# Tuning a nanobody against a Bacillaceae phage protein

Target, a phage protein from Bacillaceae (possibly one domain of it): MRATISEEWLQMIDEKIYLDLEIHVINKRLILSEKKGTKGYSKHLESIIKEKIEDRKRVSEFLRKNGIKVDDPIPEDEHFVEYHYSCKVDGGYKEGTMKYWKHALRYSLKKRLGKYFATRE

Starting nanobody: QVQLQESGGGLVQAGGSLRLSCTYSGQSLKDAFMGWFRQAPGKERETVATIVPDDDEAQYADAVKGRFTISRDNAKDTVYLEMNSLKPEDTAVYYCASLTDRHYNLNGLNWGQGTQVTVSS

The site combined three target regions: a helix carrying Asp14 and Tyr18, a strand-and-loop patch around His79, Phe80 and Trp101, and a helix bearing Tyr107, Lys110 and Lys111. The nanobody's CDR3 reached toward the first, its framework covered much of the second, and CDR2 faced the third.

All structures and effects here were computed, not measured in an experiment. Numbering runs sequentially along each chain, without an antibody scheme.

## 1. L99D

L99D ranked worse than the starting design. In CDR3, Leu99 had rested against target Trp101, whereas with aspartate the model found no convincing placement for the nanobody. A charge was probably a poor fit beside that greasy ring.

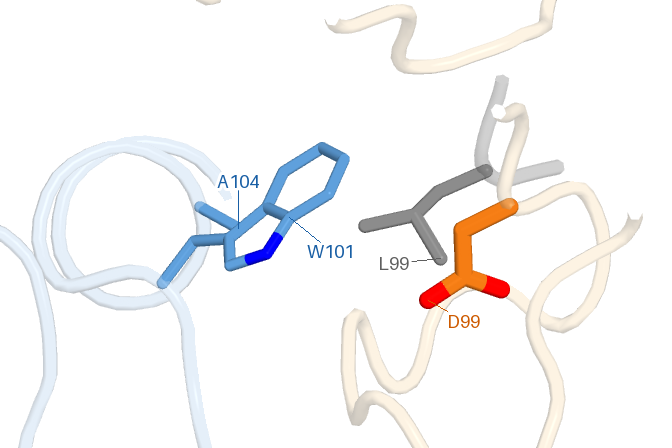
L99D near target Trp101 and Ala104, with the old side chain in gray, the new one in orange and target residues in blue. Each close-up shows one of several predicted models, with close polar atoms joined by dashes; the text follows the consensus of the predictions, so the two can differ.

## 2. V52D and L106A

Together, V52D and L106A were predicted to boost binding, and the pair became the current lead. In CDR2, Val52 had touched target His103 and Tyr107. Aspartate kept the Tyr107 contact and formed a salt bridge with Lys110.

In CDR3, Leu106 had touched only target Lys99. Alanine nestled against Phe80, Lys99 and Tyr100 and made a backbone-to-backbone hydrogen bond with Lys99, perhaps because its small size let the loop approach. This step alone could not apportion the credit.

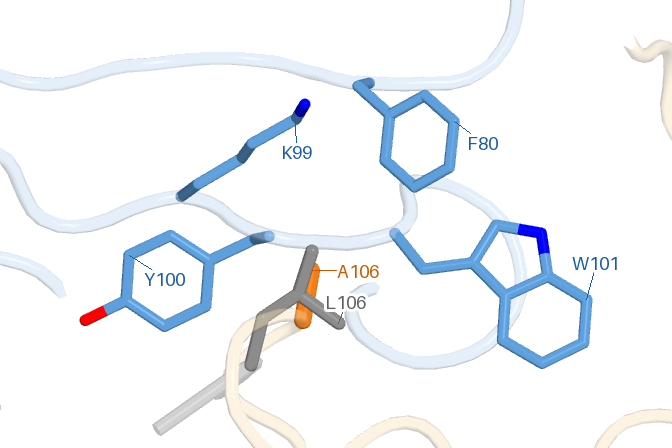
L106A beside target Phe80, Lys99, Tyr100 and Trp101.

## 3. H103Y

With H103Y, predicted binding was essentially unchanged, so the current lead stayed. The nanobody's His103, in CDR3, had hydrogen-bonded to target Asp14 and, through the backbone, to Tyr18. Tyrosine still touched Asp14 but replaced those bonds with one to Gln11, apparently an even trade.

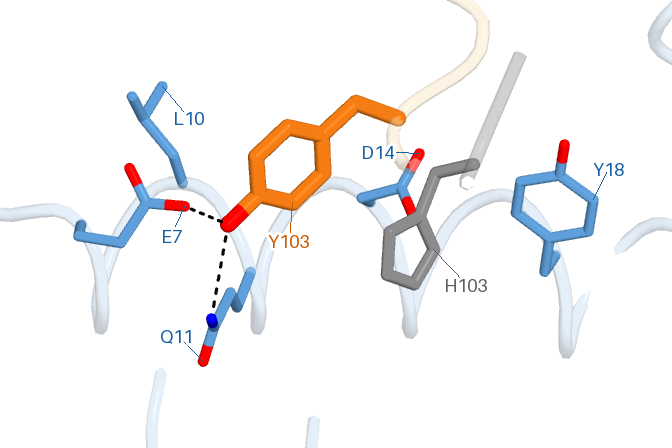
H103Y with target Glu7, Leu10, Gln11, Asp14 and Tyr18.

## 4. F33V

Computed binding went down with F33V. In CDR1, Phe33 had spanned target Trp101, His103, Ala104 and Tyr107, while the smaller valine reached only Trp101 and Tyr107. Nanobody contacts with Asp14 and Lys111 also vanished, so the cost may have extended beyond local packing.

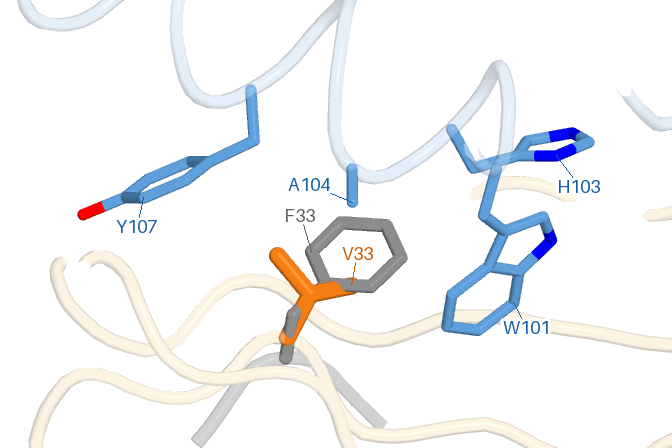
F33V facing target Trp101, His103, Ala104 and Tyr107.

## 5. F33L and D55N

The design with F33L and D55N was less likely to bind, by the model. Leu33 retained target Trp101 and Ala104 but lost His103 and Tyr107. In CDR2, replacing Asp55 with neutral asparagine reduced a salt bridge with target Lys110 to a glancing contact. Either change could have been responsible.

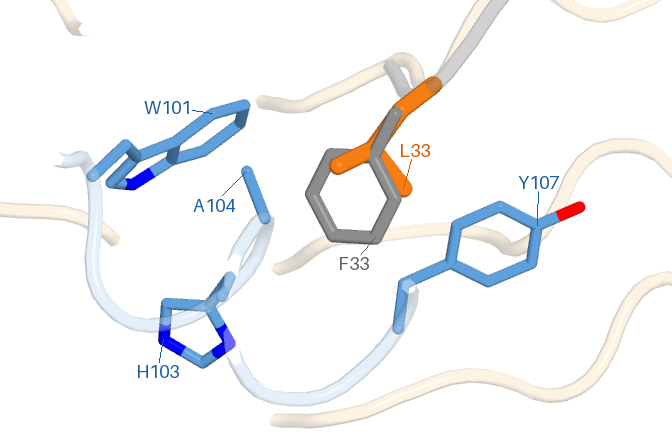
F33L among target Trp101, His103, Ala104 and Tyr107.

## 6. D52V and E57Q

Combining D52V and E57Q ranked far worse than the current lead. Both CDR2 acids had formed salt bridges with target Lys110, and neither replacement could. Val52 lay against target His103 and Tyr107, while Gln57 only grazed His103. Framework residues Glu46 and Thr47 also lost interactions with target His79.

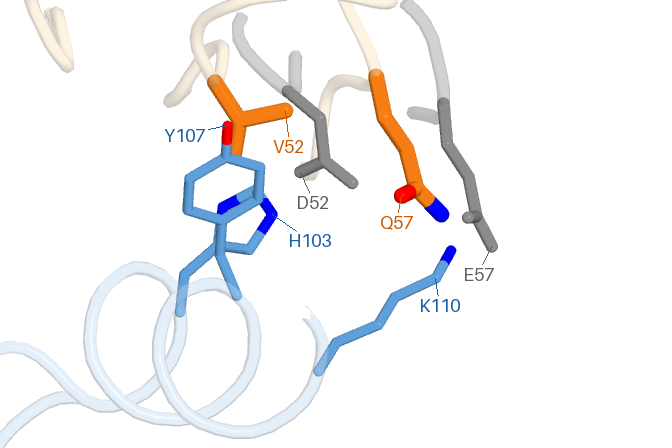
D52V and E57Q near target His103, Tyr107 and Lys110.

## 7. F33N

F33N was predicted to diminish binding. Asparagine kept contact with target Trp101, His103 and Ala104, even hydrogen-bonding to His103, but lacked phenylalanine's reach to Tyr107. The polar bond seemed a poor substitute for a broad ring on this aromatic patch.

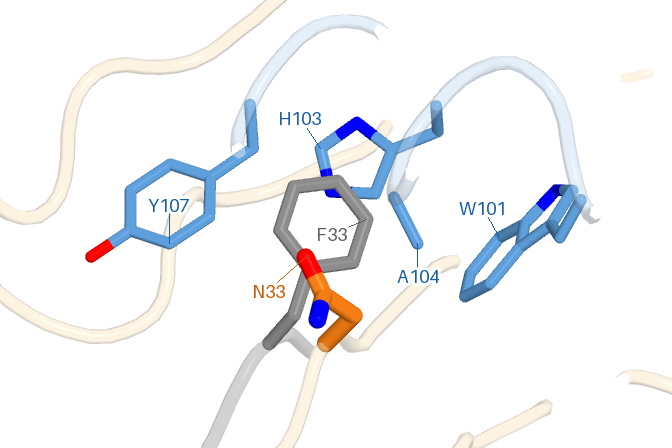
F33N with target Trp101, His103, Ala104 and Tyr107.

## 8. D52V

On its own, D52V sent computed binding sharply down. Valine regained contact with target His103 but gave up the Lys110 salt bridge, and the framework again lost bonds to His79. Since Ala106 was still present, this isolated Asp52 as a major contributor to the current lead.

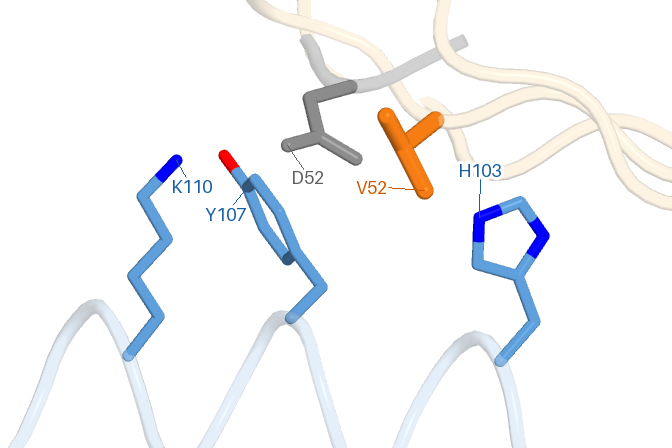
D52V beside target His103, Tyr107 and Lys110.

## 9. D52A

Predicted binding was reduced by D52A. Alanine still touched target Tyr107, but the Lys110 salt bridge and the same framework bonds to His79 disappeared. Valine's branched shape was therefore unlikely to be the whole problem, as both replacements lacked a negative charge.

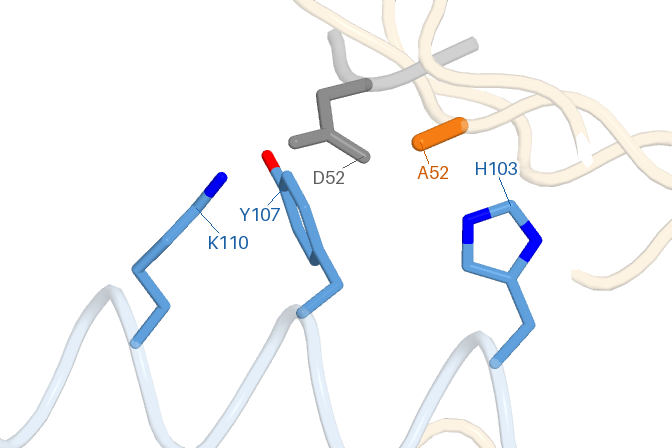
D52A near target His103, Tyr107 and Lys110.

## 10. F33V and Y104G

F33V paired with Y104G ranked about level with the current lead, which was kept. Val33 touched target Trp101, Ala104 and Tyr107, missing only His103. In CDR3, glycine gave up Tyr104's packing against target Ala104, Tyr107 and Ser108 but made a backbone-to-backbone hydrogen bond with Trp101.

Because F33V alone had ranked worse, glycine appeared to compensate, possibly by letting the loop settle differently.

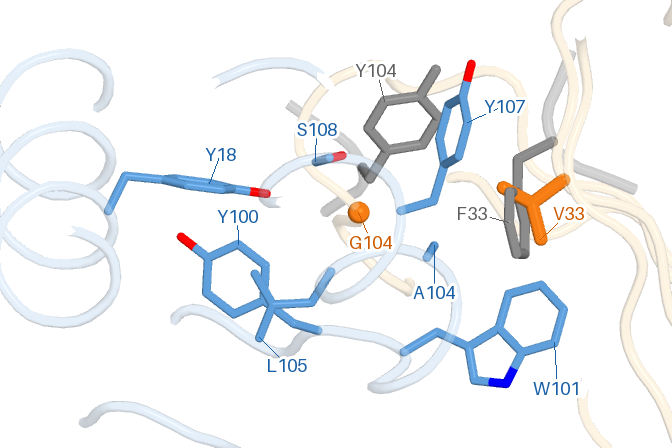
Y104G and F33V with nearby target residues, including Trp101, Ala104, Tyr107 and Ser108.

## 11. N105R

Predicted binding improved with N105R, making this the current lead. In CDR3, Asn105 had merely brushed target Met98, Lys99 and Tyr100. The long, positive arginine formed salt bridges with Glu7 and Asp14 and lay against Met98. These gains apparently outweighed the loss of a salt bridge between nanobody Asp54 and target Lys111.

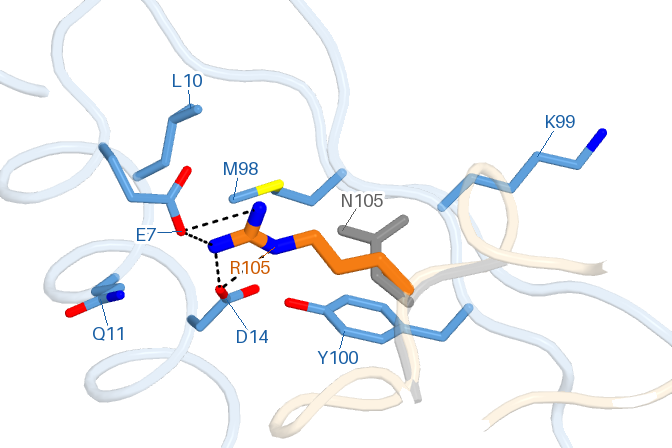
N105R amid target residues including Glu7, Asp14 and Met98.

## 12. D52S

D52S ranked worse. Serine preserved the contact with target Tyr107, and the only interaction lost was the salt bridge to Lys110. This was the cleanest sign that position 52 needed charge, beyond being small and polar.

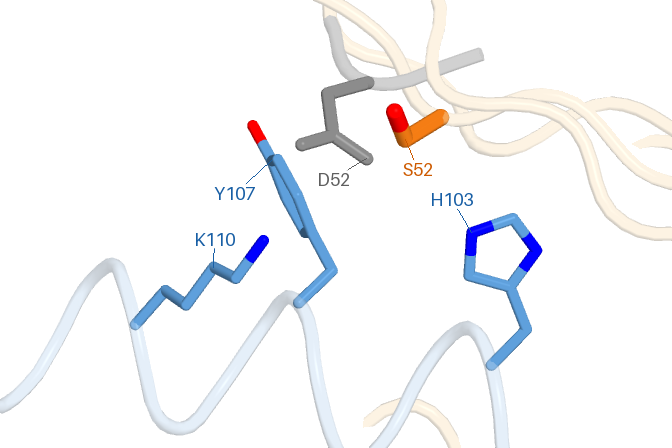
D52S with target His103, Tyr107 and Lys110.

## 13. A106Y

A106Y made the nanobody less likely to bind, by the model. Tyrosine kept alanine's contacts with target Phe80 and Lys99, including the backbone bond, but lost Tyr100. Next door, nanobody Arg105 lost its salt bridge to target Asp14, suggesting that the bulky ring displaced the loop.

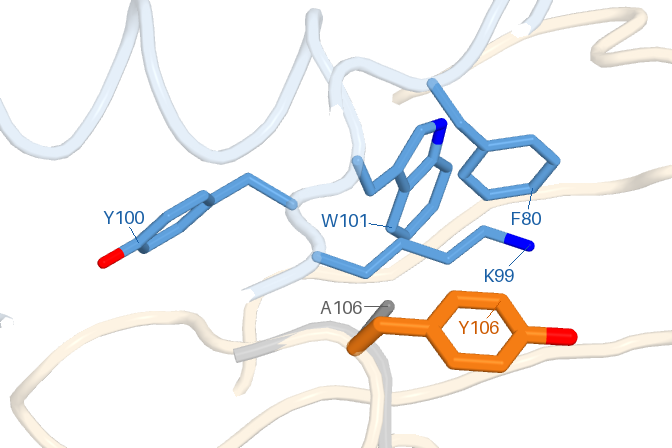
A106Y against target Phe80, Lys99, Tyr100 and Trp101.

## 14. R105W

Computed binding fell with R105W. Tryptophan only skimmed target Lys99, forfeiting arginine's salt bridges to Glu7 and Asp14, and nanobody His103 lost its hold on target Gln11 and Asp14. Size evidently could not replace a positive charge near those acids.

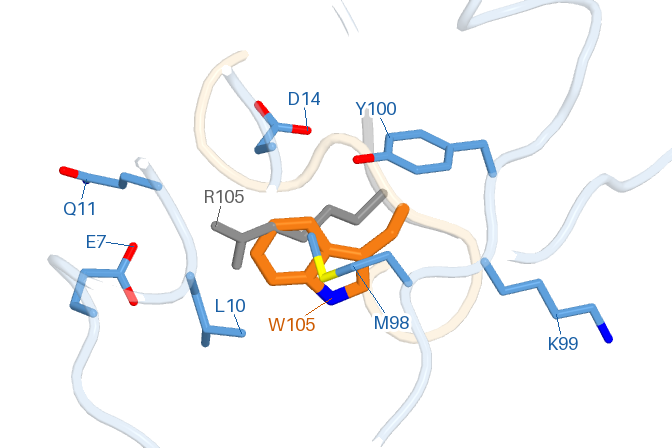
R105W near target residues including Glu7, Asp14, Met98 and Lys99.

## 15. H103Y

H103Y, now alongside Arg105, ranked better and became the current lead. Tyrosine kept histidine's contacts with target Gln11, Asp14 and Tyr18, including the backbone bond to Tyr18. It also reached Glu15, hydrogen-bonding there instead of to Asp14.

The same change had made no difference in step 3. With Arg105 engaging Asp14, position 103 was perhaps freer to take another partner.

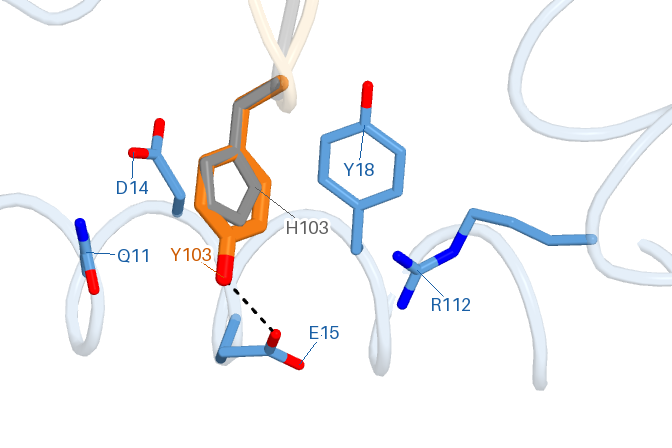
H103Y with target Gln11, Asp14, Glu15, Tyr18 and Arg112.

## The resulting design

The best design overall carried V52D, H103Y, N105R and L106A. It ranked far better than the start, with a confidently predicted interface.

Final nanobody: QVQLQESGGGLVQAGGSLRLSCTYSGQSLKDAFMGWFRQAPGKERETVATIDPDDDEAQYADAVKGRFTISRDNAKDTVYLEMNSLKPEDTAVYYCASLTDRYYRANGLNWGQGTQVTVSS

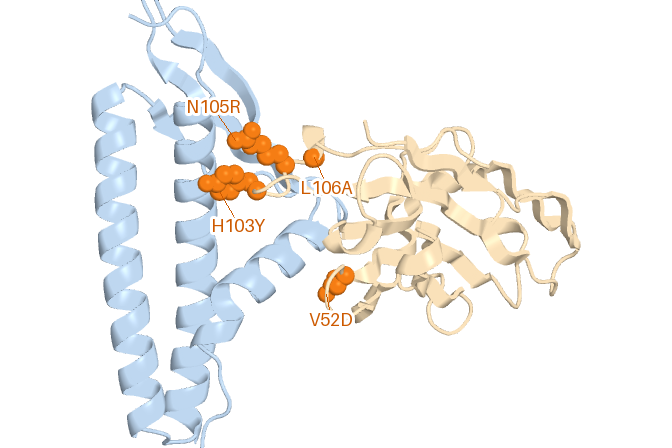
The final complex, with the target in pale blue, the nanobody in pale orange and side chains that differ from the start as orange spheres.

## What this target wants from a binder

The predictions favored matching charges on both sides of an aromatic center. Target Lys110 called for an acid at nanobody position 52, supported by Asp55 and Glu57, though those two were never changed alone. Target Glu7 and Asp14 suited a long, positive side chain at 105. With that arginine present, tyrosine was preferred at 103.

In the center, Phe33 covered target Trp101 through Tyr107, while framework Phe37 and Thr47 met Phe80, Trp101 and His79. Position 106 appeared to suit a small residue close to the target's strand.

The predictions argued against neutral residues at 52 or 105, tyrosine at 106, aspartate at 99, and shrinking Phe33 without a compensating change such as Y104G.